Side-chain substitutions in a nanobody directed at a PilZ domain-containing protein

The binder, a nanobody, covers a patch of aromatic and aliphatic side chains, bordered by polar loops, on a PilZ domain-containing protein from an Anaerolineales bacterium. All structures and changes in binding described here are computed, and none is measured.

Target sequence: MSTQRKEPRKKLMAFTPVYDLRHKTLLGFVSDLTMKGAMVIGEKSVEVEKHFILGIEFPEAPPTMSATRIVVPARVAWCRQEEGPQNFNIGFEFTEVSAENGAVVEAVLARYQFRSVLDKSDLES

Starting binder sequence: QVQLQESGGGLVQAGGSLRLSCAASGSVSGIDYWGWYRQAPGKQREFVAISFKRLKLYAGSVKGRFTISRDNAKNTVYLQMNSLEPEDTAVYYCNVNVELEKYWGQGTQVTVSA

In silico complex, binder last:
């Protein structure tokens, strides 16, 4: 059996808004994602230990442009202000991950990369 | 319902600059964020820039060269594109989200010649 290197799949740059579904408000955008939680860049602080029902909207690759969204309950594990005003990183821990949601996150992680919070090109007003 | 109209595209030589505009009309009070995307022939649509409140996010390929800005009084978002390269050739699309619904403009062509 050959040890052929698989051609790396071309990962797309992900842009992934995160909503508070109960209030239909945008919390921010994913900067890191795992099977157990997400790091979100937002403009307002949130209370640690507060619970949300998150809508996370992942892009789809062509031929469709529709987004794949998951609905996941989450708890704020931490919230930190970055350099500059109104720039917050929010660590969410998913409190329940269904097999269906888990499969979506795994597939997304295989296809997409996310911006790090250390990419600070956009802290100006 | 929101309608978006892009303008400002065109032909420019490498190293040049263009400024794109996207004006929103209709029910604009609920816009969550403004975005710019682009799609080159034979390629997937890709993220370019987002403006959300005071946050601005850019794709790495355009960071330092492109600047997103807004004029809230005119319900218009801009994309200033400097130091253009042939690889920036694409149709550029404006996007907004309103109450979890996405709205897209028709796109404006940007062509960068060597």
């Amino acid at each position: 059996m050959s040890t052929q290197r698989k051609e790396p799949r071309k990962k797309l740059m992900a842009f992934t808004p995160v909503y508070d579904l109960r209030h239909k408000t945008l919390l921010g955008f994913v900067s890191d994602l795992t099977m157990k939680g997400a790091m979100v860049i937002g403009e307002k602080s949130v209370e640690v230990e507060k619970h949300f029902i998150l809508g996370i909207e992942f892009p789809e690759a062509p031929p469709t442009m529709s987004a794949t969204r998951i609905v996941v309950p989450a708890r704020v594990a931490w919230c930190r202000q970055e350099e500059g005003p109104q720039n917050f990183n929010i660590g969410f821990e998913f409190t329940e991950v269904s097999a269906e949601n888990g499969a979506v996150v795994e597939a997304v992680l295989a296809r997409y990369q996310f911006r790090s919070v250390l990419d600070k090109s956009d802290l100006e007003s | 319902q929101v309608q978006l109209q892009e303008s400002g595209g065109g032909l420019v030589q490498a190293g040049g600059s263009l400024r794109l505009s996207c004006a929103a009309s209709g029910s604009v009070s609920g816009i969550d964020y403004w975005g710019w995307y682009r799609q080159a022939p034979g390629k997937q649509r890709e993220f370019v820039a987002i403006s959300f409140k005071r946050l601005k996010l850019y794709a790495g390929s355009v960071k330092g060269r492109f600047t997103i800005s807004r004029d809230n009084a005119k319900n218009t978002v801009y994309l200033q594109m400097n130091s253009l390269e042939p690889e920036d050739t694409a149709v550029y699309y404006c996007n907004v989200n309103v109450e979890l619904e996405k709205y897209w403009g028709q796109g404006t062509q940007v062509t960068v010649s060597a």

Numbering is sequential along each chain, not by an antibody scheme. Initially, the binder's CDR1 and CDR2 loops cover target Phe15, Pro17, Leu26 and Phe29, while CDR1 and CDR3 meet at target Tyr19. Each mutant is made from, and compared with, the best design so far, called the working design.

The first mutant combines Tyr33 to Phe, Leu57 to Ala and Tyr58 to Val, and its predicted affinity comes out behind the starting design's. It cannot be placed reliably, so only the original contacts offer clues. Binder Tyr33 in CDR1 rests on target Phe15, Pro17 and Phe29, and binder Leu57 in CDR2 also meets Phe29. Smaller side chains may leave this hydrophobic patch underfilled.

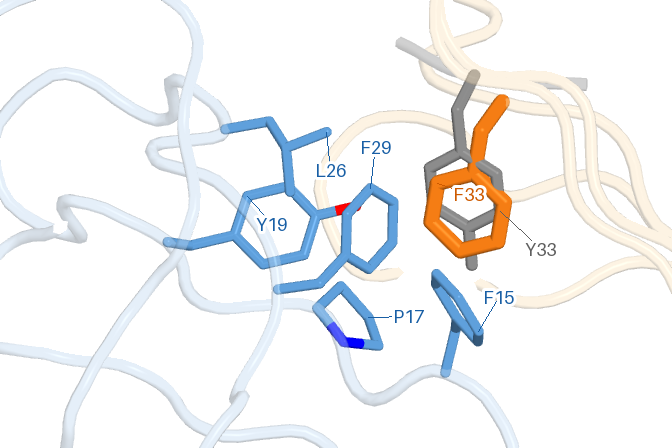
Tyr33 to Phe beside target Phe15, Pro17 and Phe29, with the old side chain gray, the new one orange and target residues blue. The close-ups each come from a single predicted structure, whose polar contacts are dashed; a bond that most other predictions lack is treated as absent in the text.

With Asp32 to Ile, Leu57 to Thr and Leu100 to Pro present, the binder's hold is predicted to loosen sharply. No dependable complex emerges. Isoleucine cannot make the hydrogen bond from binder Asp32 to target Tyr19, and proline may distort CDR3 where binder Leu100 lies against target Tyr19 and Leu21.

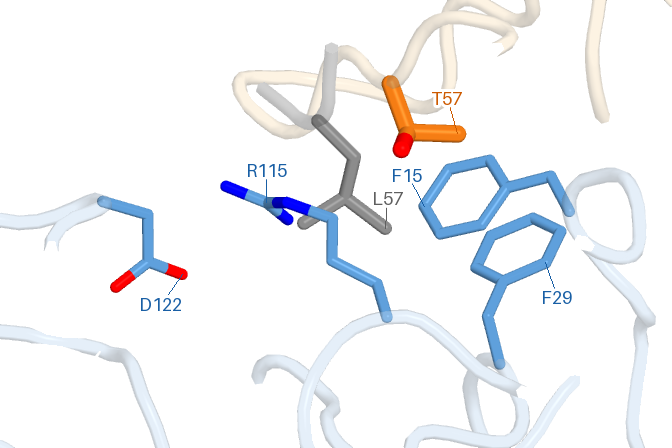
Leu57 to Thr near target Phe15 and Phe29.

The mutant with Lys53 to Arg, Leu55 to Glu and Tyr58 to His has a far looser modelled grip than the working design. Its position is unresolved. Arginine retains the positive charge of binder Lys53, near both target Glu43 and the like-charged Lys44. Glutamate puts a charge where binder Leu55 grazes target Ile41 and Gly42, which could be costly to bury.

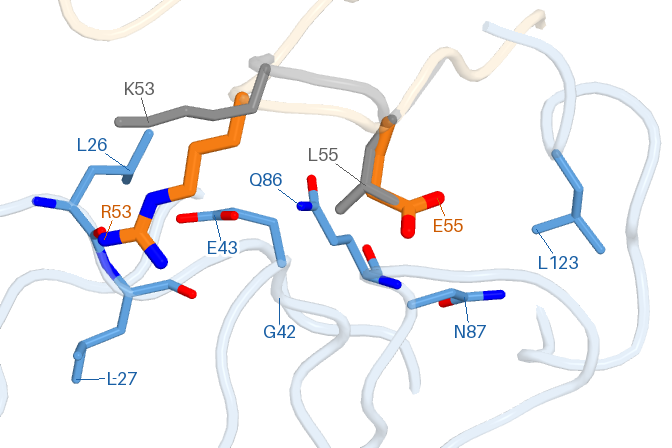
Lys53 to Arg and Leu55 to Glu, overlaid on the earlier pose, near target Gly42, Glu43 and Asn87.

Under Tyr33 to Val, Arg54 to Ile and Tyr58 to Glu, predicted engagement with the target fades markedly. The model settles on no trustworthy arrangement. Valine probably cannot cover the surface spanned by the ring of binder Tyr33, and isoleucine is a less natural partner than binder Arg54 for the polar target Gln86.

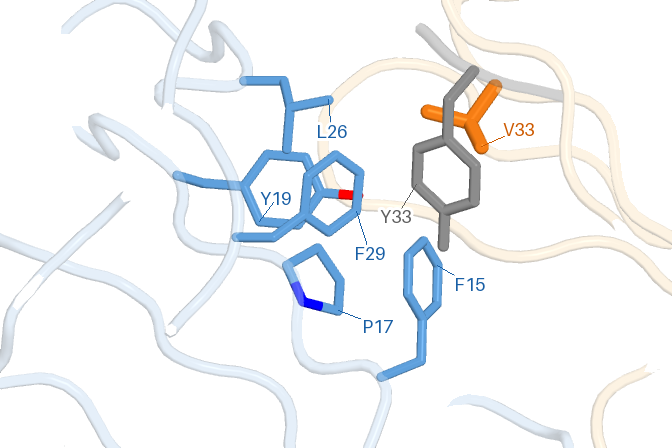
Tyr33 to Val beside target Phe15, Pro17 and Phe29.

Once Asp32 to Leu, Lys53 to Arg and Leu57 to Met are introduced, binding is expected to decrease greatly. The last two substitutions are conservative, whereas leucine at binder position 32 removes the hydrogen bond to target Tyr19. That loss is a plausible cause, though the uncertain complex cannot confirm it.

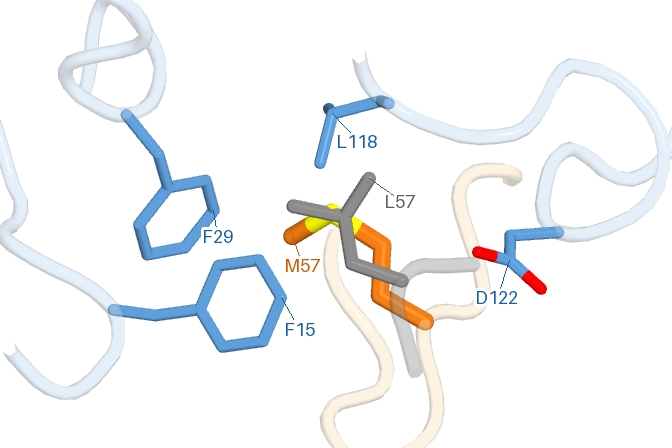
Leu57 to Met near target Phe15 and Phe29.

The predicted affinity of the mutant carrying Asp32 to Thr, Leu55 to Arg and Leu100 to Met comes out far behind. Its contacts cannot be assigned. Threonine may not reproduce the bond from binder Asp32 to target Tyr19, and arginine brings bulk and charge toward target Ile41. Methionine keeps binder position 100 hydrophobic.

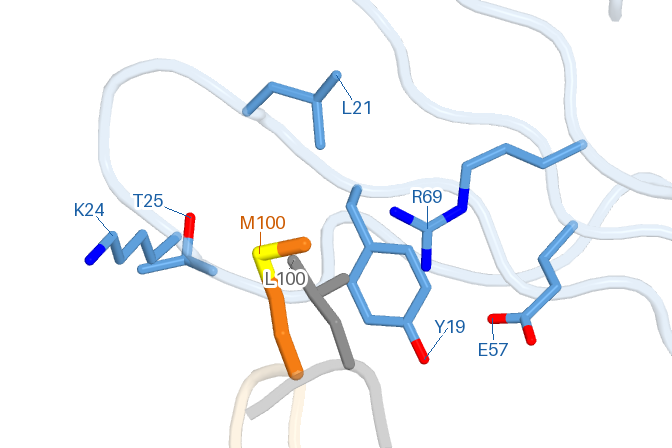
Leu100 to Met near target Tyr19, Leu21 and Lys24.

Given Arg54 to Met, Leu55 to Gln and Leu57 to Asn, the modelled hold loosens considerably. No credible binding mode appears. Both CDR2 leucines, which lie near target Ile41 and Phe29 respectively, become amides, probably a poor match for those nonpolar partners. The starting design remains the working design.

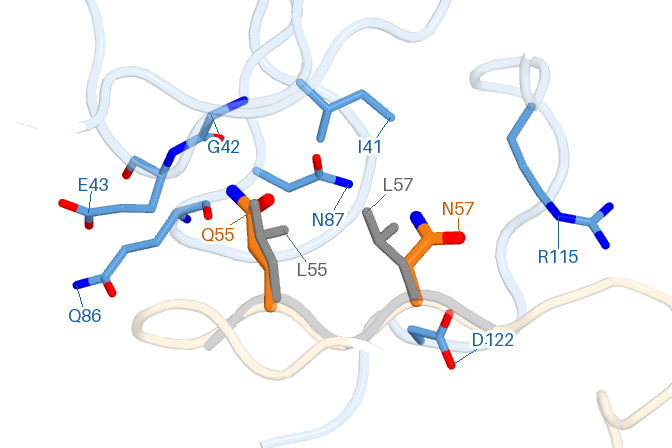
Leu55 to Gln and Leu57 to Asn, overlaid on the earlier pose, near target Ile41, Gly42 and Arg115.

The mutant combining Tyr58 to Phe, Leu100 to Met and Lys102 to Met has a much tighter predicted grip. In CDR3, binder Lys102 only skims target Pro17, Glu57 and Ala67, whereas Met102 settles against target Pro59, a suitable partner for an uncharged, flexible chain. Binder Met100 keeps the leucine's contacts with target Tyr19 and Leu21. At binder position 58, a backbone hydrogen bond to target Arg115 gives way to a faint contact with Phe15, and framework Gln44 of the binder picks up target Lys11.

The new packing on target Pro59 may contribute, but no substitution is tested alone, and Met100 also appears in an earlier, unfavorable combination. All three are carried into the working design.

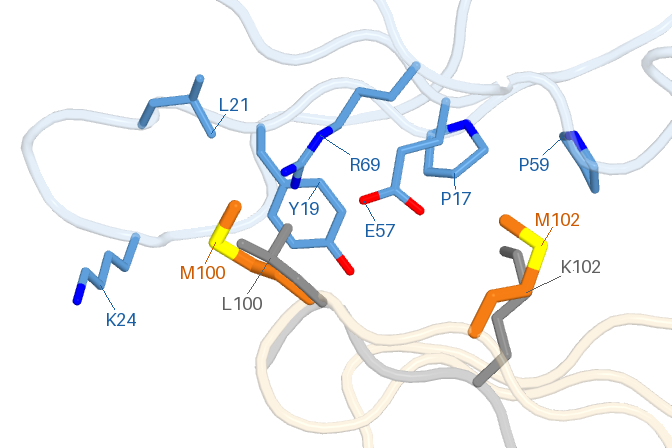
Leu100 to Met and Lys102 to Met near target Tyr19, Leu21, Glu57 and Pro59.

With Arg54 to Lys, Leu55 to Lys and Phe58 to Trp, modelled engagement fades steeply. The complex is poorly defined. Binder Leu55 now sits against target Ile41 and Gly42, where a charged lysine is likely unwelcome. Lysine at binder position 54 may also fit target Gln86 less well than arginine.

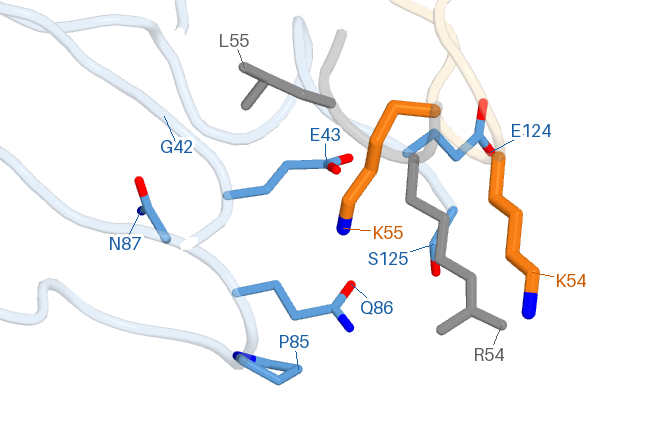
Leu55 to Lys and Arg54 to Lys near target Gly42, Glu43 and Gln86.

After Tyr33 to Trp, Phe52 to Tyr and Leu55 to Ile, binding is expected to fall far below that of the working design. The binder's placement becomes doubtful. Binder Tyr33 and Phe52 both lie against target Leu26 and Phe29, so enlarging them together may crowd a shared surface. The change at binder position 55 alters shape but not hydrophobicity.

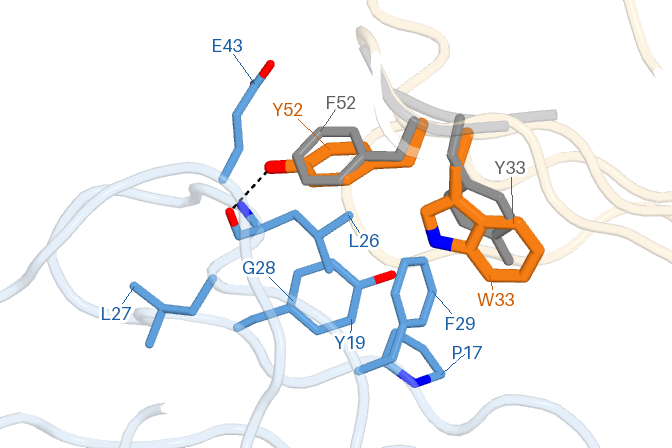
Tyr33 to Trp and Phe52 to Tyr near target Pro17, Leu26 and Phe29.

For Val28 to Thr, Asp32 to Arg and Phe58 to Tyr, predicted affinity comes out behind. The binder shifts on the target. Its Arg32 still lies against target Tyr19 and Leu26, but hydrogen-bonds to the backbone of Lys24 instead of to Tyr19. Binder Met102 loses target Pro59, the restored Tyr58 only brushes target Val117, and position 28 has no stable contact either way. The new bond apparently does not make up for the losses.

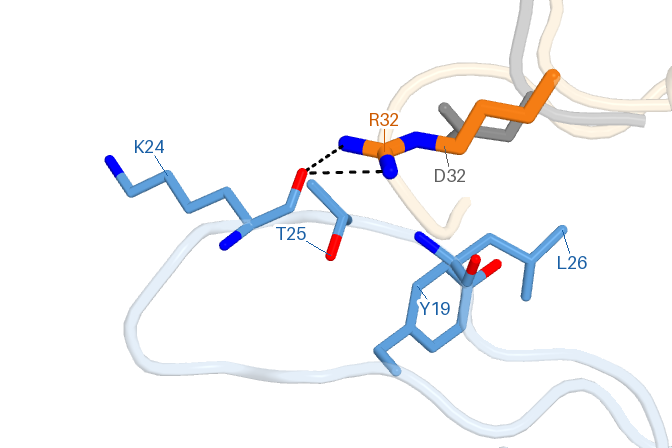
Asp32 to Arg beside target Tyr19, Lys24 and Leu26.

When Ile50 to Leu, Phe52 to Ser and Leu55 to Gln are present, the hold is predicted to loosen greatly. No reliable geometry results. Leucine changes the branching of binder Ile50 against target Phe15 and Phe29. Making binder positions 52 and 55 polar together may also leave too little hydrophobic surface facing target Phe29 and Ile41.

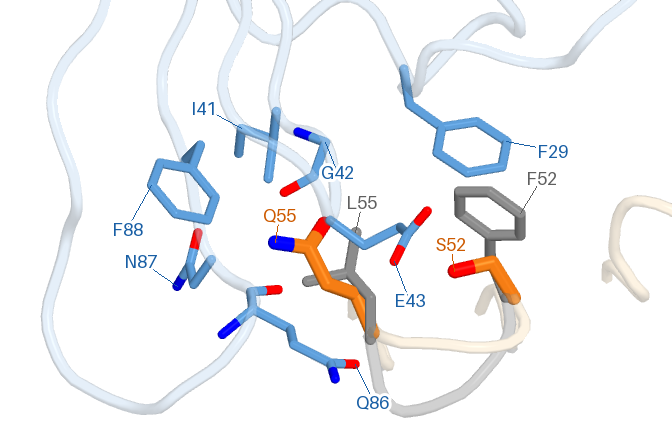
Leu55 to Gln and Phe52 to Ser, overlaid on the earlier pose, near target Phe29, Ile41 and Glu43.

The mutant with Phe52 to Asn, Leu55 to Ile and Lys56 to Trp has a tighter computed grip than the working design. Binder Asn52 keeps target Phe29 but gives up Leu26 and Glu43. Binder Ile55 retains target Ile41 and Gly42 and extends to Phe29 and Glu43. Neither residue at binder position 56 touches the target consistently. Nearby, binder Arg54 gains packing and a backbone hydrogen bond with target Glu43, and binder Asn97 adds packing on target Tyr19. Binder Lys53 leaves target Glu43 and the like-charged Lys44, and binder Gln44 loses target Lys11.

A smaller residue at position 52 may let CDR2 reseat around the branched isoleucine. This would fit the poor result for Ile55 alongside Trp33 and Tyr52, but the effects are not separated. All three substitutions join the working design.

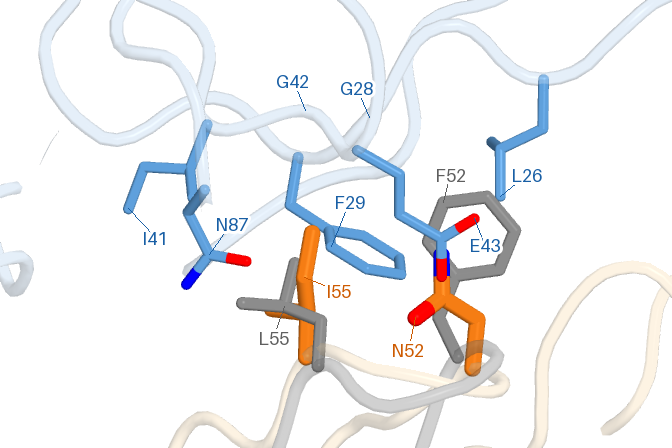
Leu55 to Ile and Phe52 to Asn near target Phe29, Ile41, Gly42 and Glu43.

With Ile50 to Arg, Arg54 to Glu and Leu57 to Phe, predicted engagement fades drastically. The new contacts are indeterminate. Arginine would bury a charge against target Pro17 and Phe29, and glutamate could repel target Glu43. Phenylalanine may overfill the space binder Leu57 occupies among target Phe15, Phe29, Ile41 and Val117.

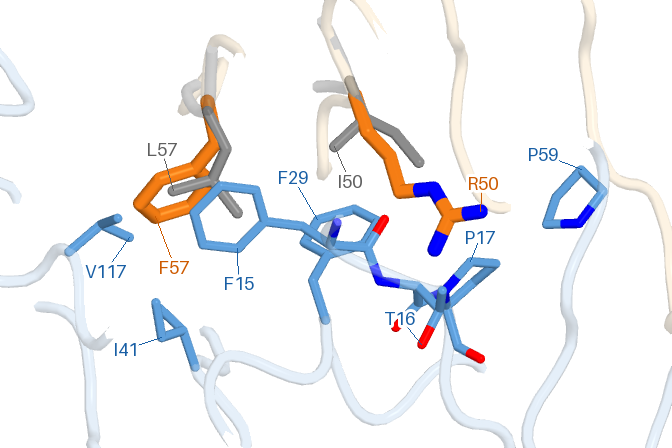
Leu57 to Phe and Ile50 to Arg, overlaid on the earlier pose, near target Phe15, Pro17, Phe29 and Ile41.

Once Asp32 to Tyr, Tyr33 to Phe and Ile50 to Val are made, binding is expected to decrease substantially. The model finds no convincing fit. A bulky ring replaces the aspartate bonded to target Tyr19, while the other substitutions trim binder side chains resting on target Pro17 and Phe29. Any of these could be responsible.

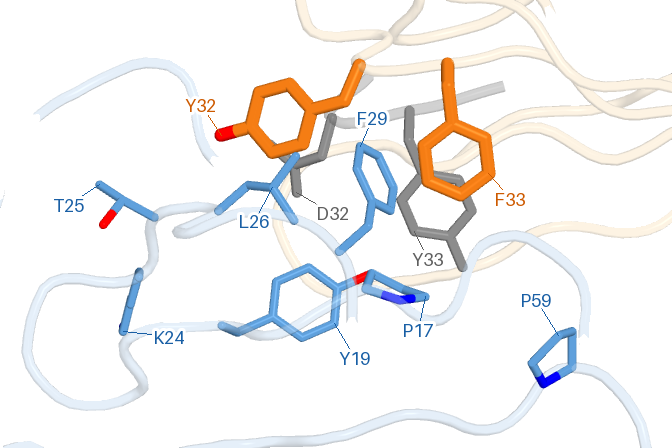
Tyr33 to Phe and Asp32 to Tyr near target Pro17, Tyr19, Leu26 and Phe29.

The modelled affinity of the mutant with Arg54 to His, Ile55 to Val and Asn97 to Val comes out far behind. Its orientation is uncertain. Histidine may not reach target Gln86, to which binder Arg54 hydrogen-bonds. Valine offers target Phe29 and Ile41 less surface than binder Ile55 does, and cannot make the side-chain hydrogen bond that Asn97 offers target Tyr19.

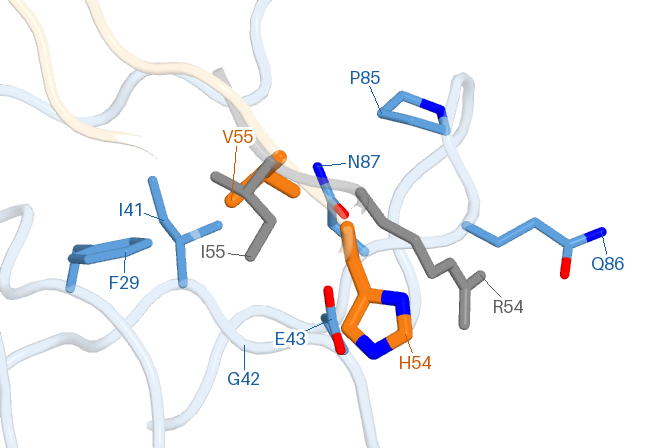
Ile55 to Val and Arg54 to His, overlaid on the earlier pose, near target Phe29, Ile41, Glu43 and Gln86.

The best design overall carries Phe52 to Asn, Leu55 to Ile, Lys56 to Trp, Tyr58 to Phe, Leu100 to Met and Lys102 to Met. It is predicted to bind far better than the starting design, and its interface is modelled with confidence.

Final binder sequence: QVQLQESGGGLVQAGGSLRLSCAASGSVSGIDYWGWYRQAPGKQREFVAISNKRIWLFAGSVKGRFTISRDNAKNTVYLQMNSLEPEDTAVYYCNVNVEMEMYWGQGTQVTVSA

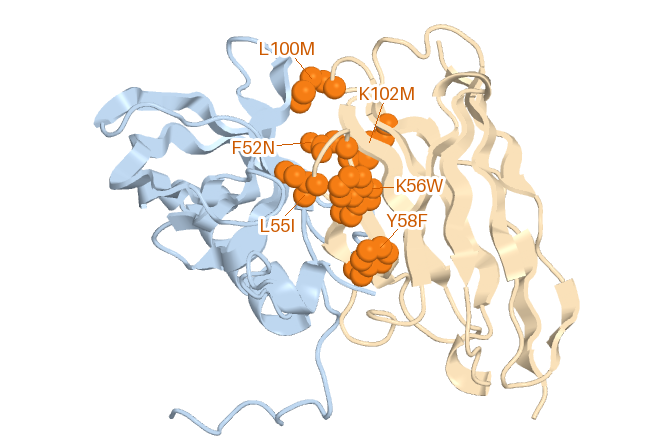
The final complex, with the target pale blue, the binder pale orange and side chains that differ from the start as orange spheres.

The predictions favor close-fitting, largely hydrophobic side chains over target Phe15, Pro17, Phe29 and Ile41, supplied by binder Tyr33, Ile50, Ile55 and Leu57, with the smaller Asn52 accommodated beside them. They favor short hydrogen-bonding partners for target Tyr19 at binder Asp32 and Asn97, and a long polar Arg54 toward target Glu43 and Gln86. Flexible nonpolar chains suit binder positions 100 and 102, against target Leu21 and Pro59 respectively. The binder's framework extends the interface, with Phe47 on target Phe15, and Tyr37 and Trp104 on target Pro59.

Because substitutions always come in groups, single-position preferences remain inferences. The predictions argue against charged or polar residues at binder position 55, burying a charge at 50, resizing Tyr33 or Leu57, replacing Arg54, and giving up the hydrogen bonds to target Tyr19.